The target is the alternate signal-mediated exported protein of the RER_14450 family from Actinomycetes, or possibly one domain of it.

Target sequence: MLSIGTTLATSAATMALLAGGSTAAQAADAHFVPEATEAGWDGVAATVTFQEVDVALEAEATTISVKVTVDVNVTCTRGQSILDIRKSATALEVAEYPLAEDGTVAGTAKLPLEVTGLKVPGYACVTRNLTITAALEDFWTGATLVHET

Starting minibinder, 82 residues: MDLEKYSKEELKEIIEILFFQLKDIQLKLYSNTSYEETEISFRNKSGGKPELIYKETKQSPIAKIQYAIFDLMKILKEILNQ

Modelled complex:
């Protein structure tokens, strides 16, 4: 009996390797390089640059998901009243990236991501904190990385 | 569907085919995903506890499809590793 109903919605980050064709290579050594990871946000789009090494797939490409979250905390003041605004916006992209001969996968993802509603009429608003979080996952190798700025 | 009529190897092959079909759909979706959470809390400078006065979660229809396909692919991969 396959269990596919409600578990579809709750499955978090379980990964196993499938390849188009042959996947038998143990991709457990594959990993994203934290030092090569960059994430930025210009107010309308997030850009994530990454590198994965030790990829041992019998394929010309792999499938990587890039999930970017922007968290913004704003304090707005009017007289004695204070509003604490917390905004979180997330974008997801899944794409193929070519596998180089040396077992390296490198790429740049650009995800539309806009945050609005950070001002309240009649209030003086100041941004207190801005955090960009990029979560990388390779579907075939199982490698993951969370990069926080 | 009566899954007991298939061998373990046949079941794995069927699941692999389903996984590849889902992957193909996912790769054809363009990123335009937006998911937002907003919380606003009110407090007074003179004191008192902050109180949550507004909470909203918004997710685009295309983002819902992308996440559902992603979760399905993960479940199928988990089954294949049994």
């Amino acid at each position: 009996m396959l269990s596919i109903g409600t578990t579809l919605a709750t499955s978090a980050a379980t990964m196993a390797l499938l390849a188009g064709g042959s996947t038998a290579a143990q991709a457990a050594d594959a990993h994203f390089v934290p030092e090569a990871t960059e994430a930025g946000w210009d107010g309308v789009a997030a850009t994530v640059t990454f590198q994965e090494v030790d990829v041992a797939l019998e394929a010309e490409a792999t499938t990587i998901s890039v999930k970017v979250t922007v968290d913004v905390n704003v304090t707005c003041t009017r007289g004695q009243s204070i509003l604490d605004i917390r905004k979180s916006a997330t974008a997801l992209e899944v794409a193929e990236y070519p596998l180089a001969e040396d077992g390296t996968v490198a790429g740049t993802a650009k995800l539309p991501l806009e945050v609005t509603g950070l001002k309240v009429p009649g209030y003086a608003c100041v941004t207190r904190n801005l955090t960009i979080t990029a979560a990388l996952e390779d579907f075939w190798t199982g490698a993951t990385l969370v990069h926080e700025t | 569907m009566d899954l007991e009529k298939y061998s373990k190897e046949e079941l794995k092959e069927i699941i692999e085919i389903l996984f590849f079909q889902l992957k193909d759909i996912q790769l054809k979706l363009y990123s335009n995903t937006s998911y937002e959470e907003t919380e606003i809390s009110f407090r007074n400078k003179s004191g008192g506890k902050p109180e949550l006065i507004y909470k909203e979660t918004k997710q685009s229809p295309i983002a819902k499809i992308q996440y559902a396909i992603f979760d399905l692919m993960k479940i199928l991969k988990e089954i294949l590793n049994q």

The site centers on a target strand that pairs with the binder's strand and adjoining loop through backbone hydrogen bonds, from target Q80 to T90. The binder's two helices cover a neighboring surface that includes target L92, V94, F139 and W140. All structures and binding effects here are computed, and only experiments could confirm them. Each step makes one or more replacements in the incumbent, the best binder so far, and is judged against it.

## Step 1: E16W/E36S

Binder E16, in helix 1, has no steady target contact, while strand residue E36 forms a salt bridge with target K87 and touches A89. What does E16W/E36S do?

Result: Predicted affinity is about the same, and the incumbent stays. W16 meets target W140, S36 keeps only A89, and the pose shifts, detaching binder S31 from the target. Gains and losses may cancel.

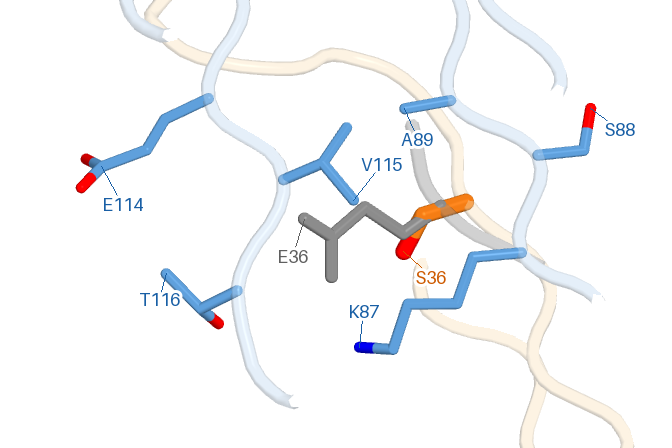
E36S near target K87, A89 and T116, with the old side chain gray, the new one orange and target residues blue. Dashes in these pictures mark polar contacts in a single prediction; a bond that most other predictions lack is treated as absent in the text.

## Step 2: E16L/N44S

Binder E16 lacks a steady partner, and N44, at the strand's end, only grazes target Q80. How does E16L/N44S compare?

Result: It is level by the score and is not kept. L16 reaches target L18 and helix 2 gains contacts with target L92 and F139, apparently to little net effect.

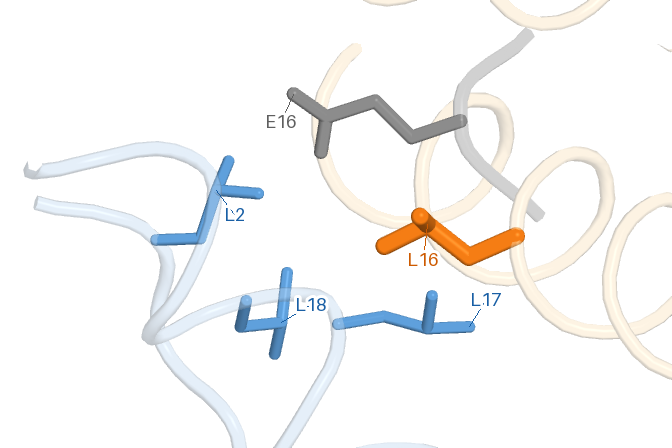
E16L with target L2, L17 and L18.

## Step 3: I79H

Binder I79 lies late in helix 2 and makes no lasting target contact. What follows from I79H?

Result: Expected binding is essentially unchanged, so I79 remains. The pose shifts and binder K77 meets target F139, but the histidine also stays off the interface, which probably explains the tolerance.

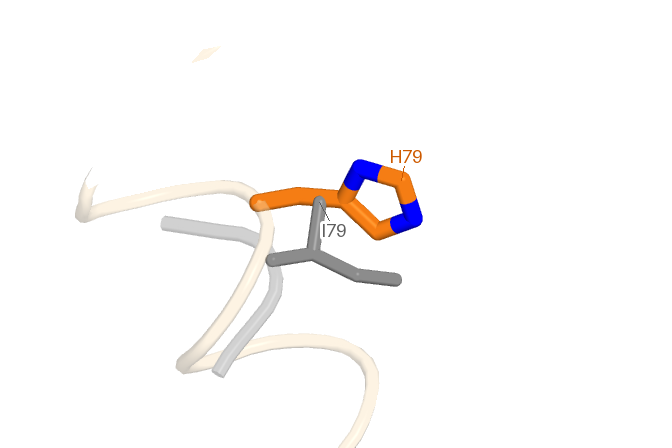
I79H, with the old binder laid onto the new pose and no target residue near enough to draw.

## Step 4: K45T

In the loop after the strand, binder K45 hydrogen-bonds to the backbones of target G79 and Q80 and rests against Q80 and I82. How does K45T fare?

Result: The variant is expected to be a weaker binder and is dropped. It cannot be placed reliably on the target. Plausibly, the long lysine fastens this end of the strand pairing in a way that short, branched threonine cannot.

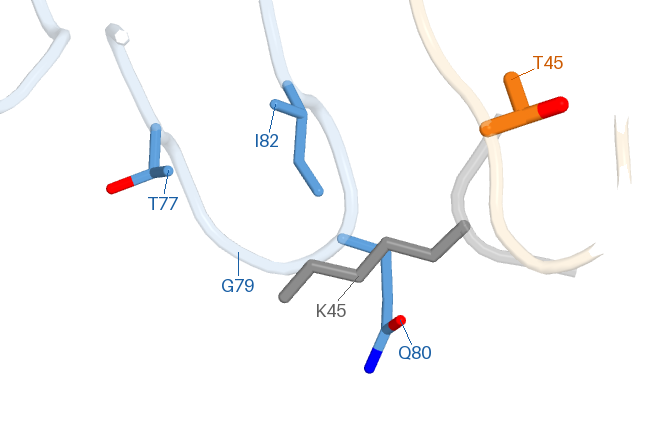
K45T with target G79, Q80 and I82.

## Step 5: E36Y/E39H/K45T/L72I

On the binder strand, E36 pairs with target K87 and E39 bonds to the backbone of target R86. Loop residue K45 holds target G79, Q80 and I82, while L72 in helix 2 has no steady partner. What does E36Y/E39H/K45T/L72I do?

Result: Predicted affinity is lower, and the incumbent stands. Again no dependable pose emerges. K45T had that effect alone and may suffice here, so the other replacements cannot be judged.

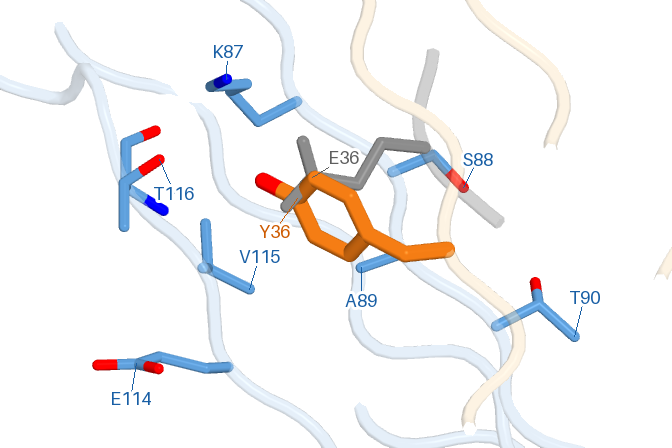
E36Y near target K87, A89 and T116, with the variant laid onto the earlier design's pose.

## Step 6: S31P

Binder S31, in the loop before the strand, hydrogen-bonds to the backbone of target L92 and touches E93. What is the effect of S31P?

Result: The variant is superior by the score and becomes the incumbent. P31 lies against target E93, L111 and P112, while binder Q66 takes over the bond to L92. Proline restricts the backbone and may hold the loop in a shape that suits the site.

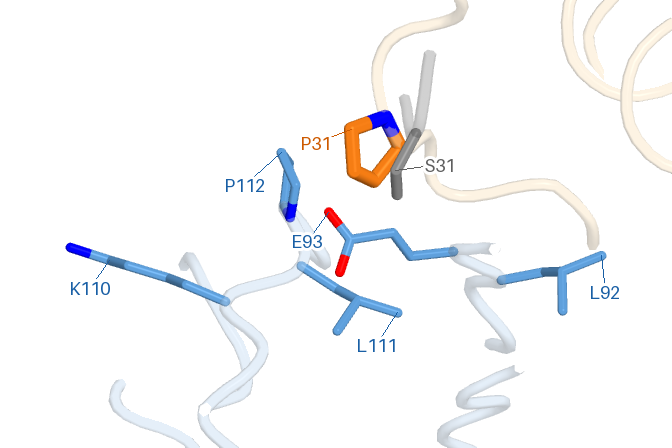
S31P with target L92, E93, L111 and P112.

## Step 7: S41Y/F70Y

Binder strand residue S41 pairs with the backbone of target D84, and F70 in helix 2 contacts target S65, L92, V94 and F139. How does S41Y/F70Y compare?

Result: Predicted affinity is higher, and both replacements carry forward. Y41 keeps the pairing and leans on target R86, which loses its salt bridge to binder E39. Y70 gives up target V94. Binder T33 and E36 gain hydrogen bonds to target P112 and T116, respectively. The ring against arginine may help, but neither replacement is tested alone.

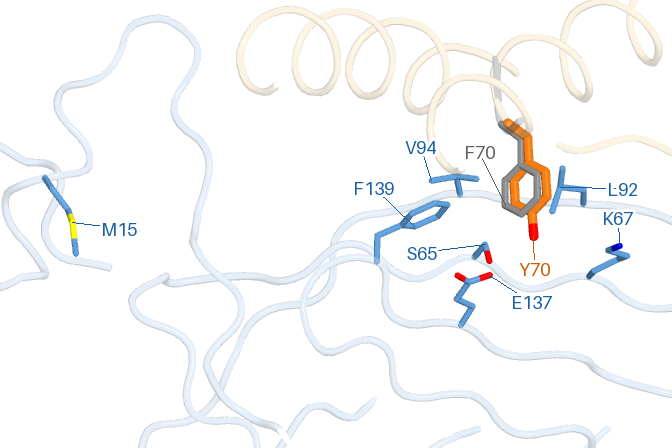
F70Y with target S65, L92, V94 and F139.

## Step 8: E37Q/K77R

Binder strand residue E37 pairs with the backbone of target S88, and K77 in helix 2 touches target F139 and W140. What comes of E37Q/K77R?

Result: The score barely distinguishes it from the incumbent, which stays. Q37 preserves the pairing, as a main-chain bond allows. R77 keeps both aromatic contacts and adds a hydrogen bond to the F139 backbone, without evident benefit.

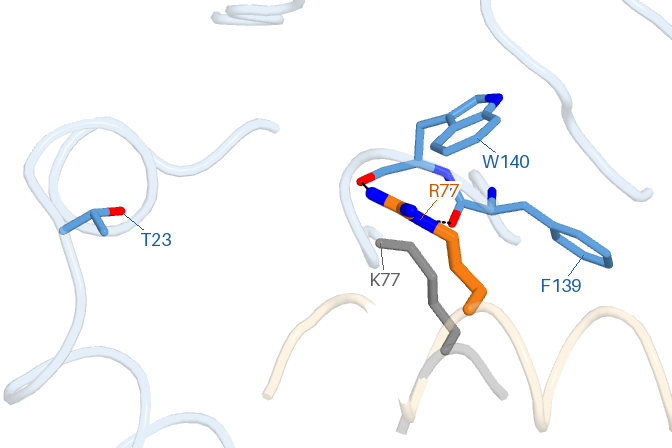
K77R with target F139 and W140.

## Step 9: S34N/E36R

In the binder strand, S34 hydrogen-bonds to the backbone of target T90. E36 has its salt bridge to target K87 and now also bonds to T116. How does S34N/E36R fare?

Result: It is inferior by the score and is discarded. N34 retains only the main-chain bond, and R36 merely brushes target S88, A89 and E114. Reversing the charge near K87 and losing the T116 bonds could explain why this differs from the neutral step 1, though S34N may contribute.

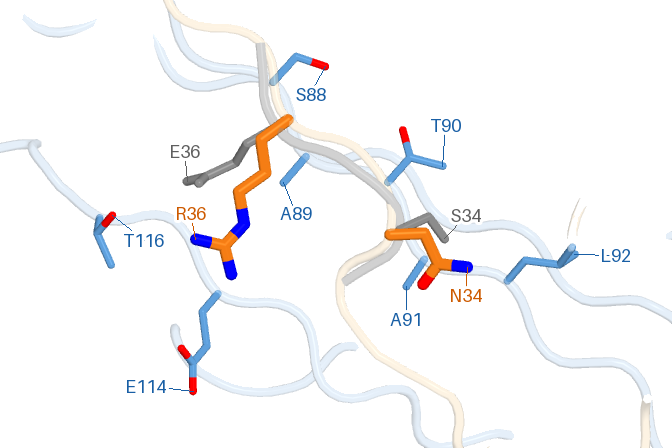
E36R and S34N near target T90, E114 and T116, with the old binder laid onto the new pose.

## Step 10: K23I/F42K/Y67F/Y70F

Binder K23 in helix 1 touches target T63 and forms a salt bridge with E96. Strand residue F42 contacts target S81 and L83. In helix 2, Y67 and Y70 both meet target L92, and Y70 also meets S65 and F139. What does K23I/F42K/Y67F/Y70F do?

Result: This variant is expected to be a stronger binder and takes over as incumbent. In a shifted pose, I23 reaches target W140, K42 keeps L83, F67 adds T90 and F70 regains V94. Binder P31 now pairs with the backbone of target V94. Less polar helix faces may suit this largely hydrophobic patch, although no single replacement can be credited.

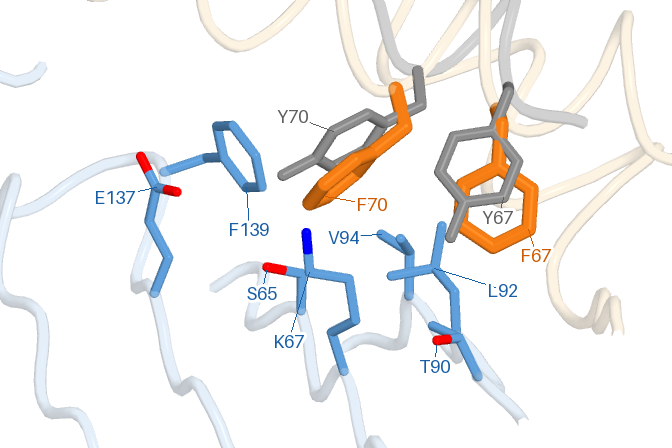
Y70F and Y67F with target T90, L92, V94 and F139.

## Step 11: K74Q

Binder K74, in helix 2, makes a salt bridge with target E137 and touches F139. What happens with K74Q?

Result: Predicted affinity holds about steady, and K74 is retained. Glutamine hydrogen-bonds to target E137, which suggests that a neutral polar partner can stand in for the charge.

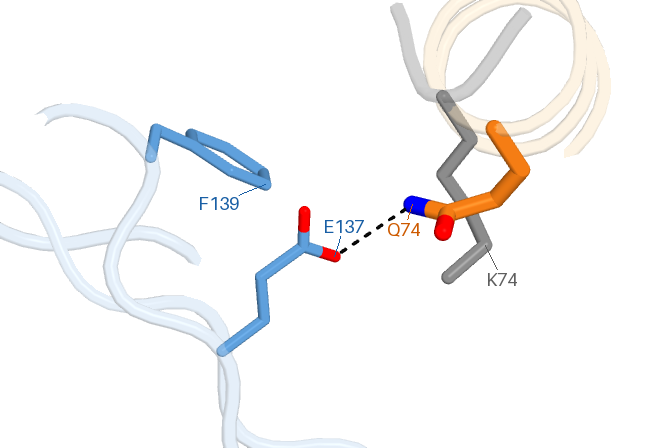
K74Q with target E137 and F139.

## Step 12: K77T

Binder K77 in helix 2 now forms a salt bridge with target E137 and lies against F139 and G142. How does K77T compare?

Result: The two are roughly tied by the score, so the incumbent stays. T77 keeps only target F139, implying that this salt bridge contributes little.

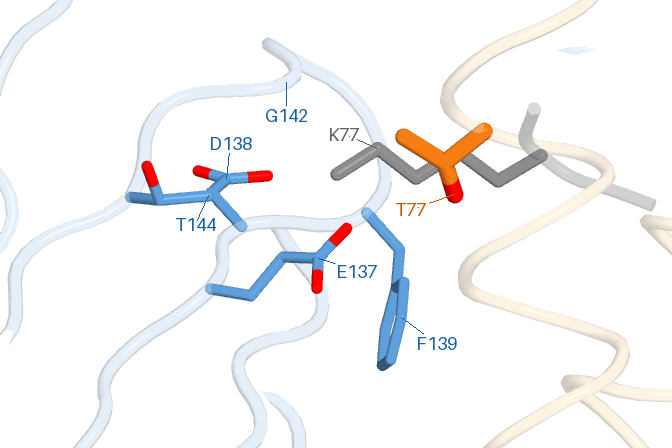
K77T with target E137, F139 and G142.

## Step 13: Y35T/K77E

Binder strand residue Y35 both pairs with and rests on target T90, while K77 still engages target E137, F139 and G142. What follows from Y35T/K77E?

Result: Weaker binding is expected, and neither replacement is kept. T35 retains only the backbone bond, and E77 puts a negative charge beside target E137. Binder P31 and T33 also lose their backbone bonds to the target. Repulsion, loss of the ring, or both could be responsible.

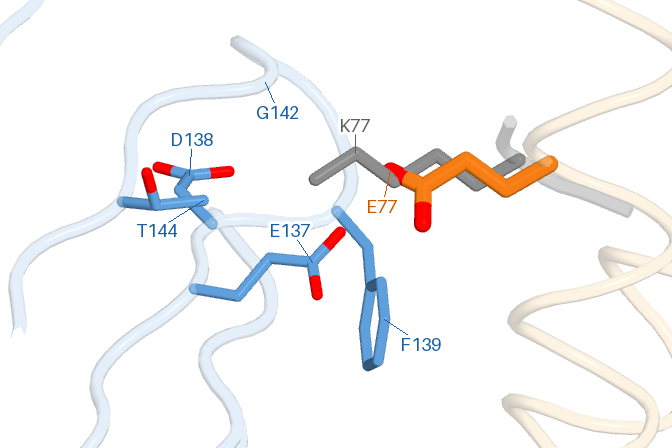
K77E with target E137, D138 and F139.

## Step 14: L27F

From helix 1, binder L27 nestles against target T63, V94, A95 and E96. What is the effect of L27F?

Result: Predicted affinity is lower, so leucine stays. Phenylalanine touches the same residues, and the contacts therefore do not explain the drop. The larger, rigid ring may simply fit less well.

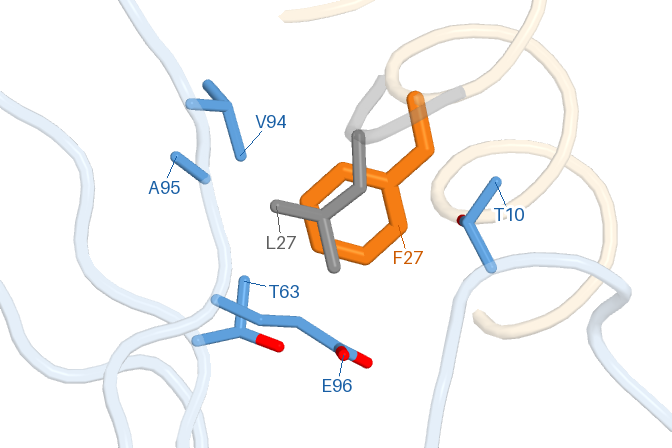
L27F with target T63, V94, A95 and E96.

## Step 15: I23M/N44I

Binder I23 in helix 1 contacts target W140, and strand residue N44 lies against target Q80. How does I23M/N44I fare?

Result: Superior by the score, it becomes the incumbent. M23 spans target T63 and W140, whereas I44 only skims Q80 and S81. Methionine's flexible reach is a plausible cause, but the two replacements are not separated.

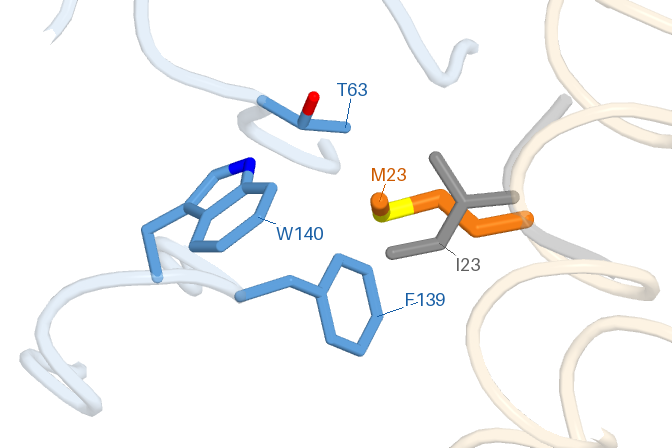
I23M with target T63, F139 and W140.

## Step 16: F20I

Binder F20, in helix 1, sits against target W140. What does F20I do?

Result: The variant is expected to be a weaker binder and is set aside. I20 has no lasting target contact, probably because it is too short to reach the tryptophan as the ring does.

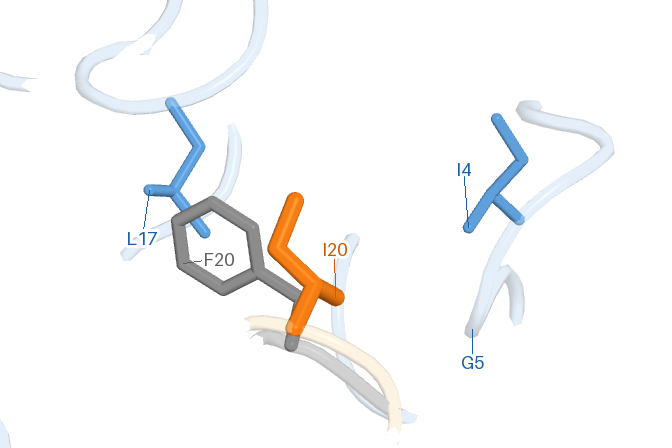
F20I near target I4, G5 and L17, with the old binder laid onto the new pose.

## Step 17: P31S/S34Q

Binder loop residue P31 pairs with the backbone of target V94, and strand residue S34 touches target A91. How does P31S/S34Q compare?

Result: Predicted affinity is lower, leaving the incumbent in place. S31 hydrogen-bonds to target E93 and Q34 adds target L113 and E114, but the backbone pairings with target V94 and L92 disappear. This fits the preference for proline in step 6, though S34Q may share the blame.

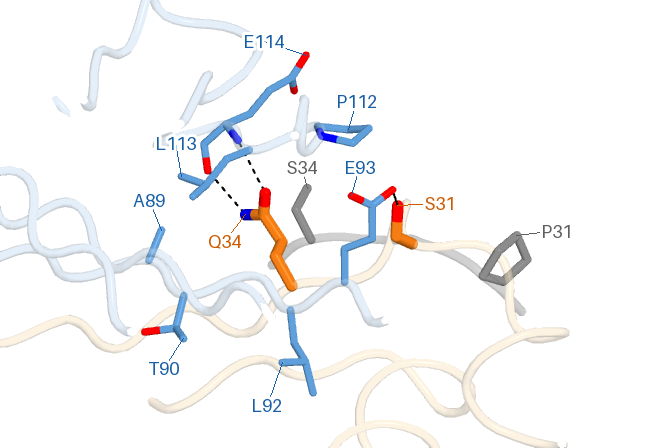
S34Q and P31S with target E93, L113 and E114.

## Step 18: I40K

On the binder strand, I40 contacts target L83 and I85. What comes of I40K?

Result: It is inferior by the score and is not kept. K40 holds only target I85, and other strand contacts vanish, including the bond from binder T33 to target L92. A charged side chain probably suits these hydrophobic neighbors less well than strand-favoring isoleucine.

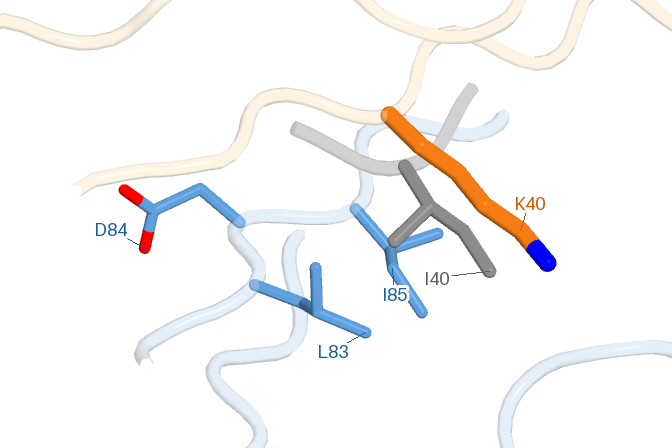
I40K with target L83, D84 and I85.

## The final design

The best design overall comes from step 15 and is far superior to the start by the score, with a confidently predicted interface. Its net replacements are K23M/S31P/S41Y/F42K/N44I/Y67F.

Final sequence: MDLEKYSKEELKEIIEILFFQLMDIQLKLYPNTSYEETEIYKRIKSGGKPELIYKETKQSPIAKIQFAIFDLMKILKEILNQ

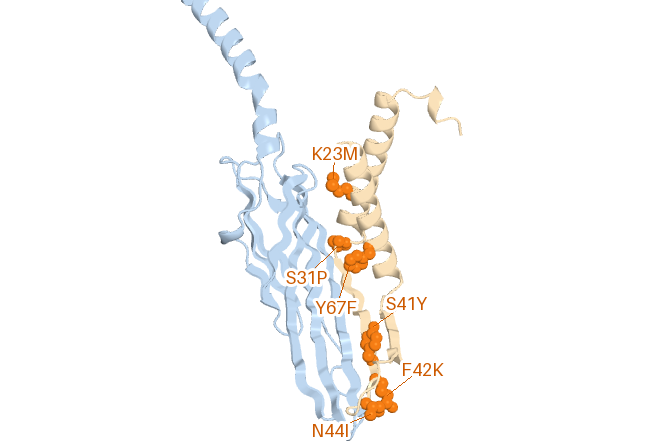
The whole final complex, with the target pale blue, the binder pale orange and side chains that differ from the start as orange spheres.

## What this target wants

The predictions favor a binder whose backbone pairs along target Q80 to V94, with proline at binder position 31 on one end and lysine at 45 on the other. Between them, they favor hydrophobic I40 against target L83 and I85. The best design also has acidic E36 by target K87 and T116, and tyrosines at 35 and 41 against target T90 and R86, although the evidence for these comes from combined replacements.

On the helices, the predictions favor nonpolar side chains of suitable shape: aromatic F20 against target W140, and leucine at 27 against target T63 and V94. With less direct support, they also favor flexible M23 between target T63 and W140, and phenylalanines at 67 and 70 over target L92. Positive charge near target E137 appears optional at either binder position 74 or 77.

The replacements to avoid are F20I, L27F, I40K and K45T, each of which lowers predicted affinity alone, along with a return to serine at 31. Placing like charges near target K87 or E137 also looks unfavorable, though neither case is isolated.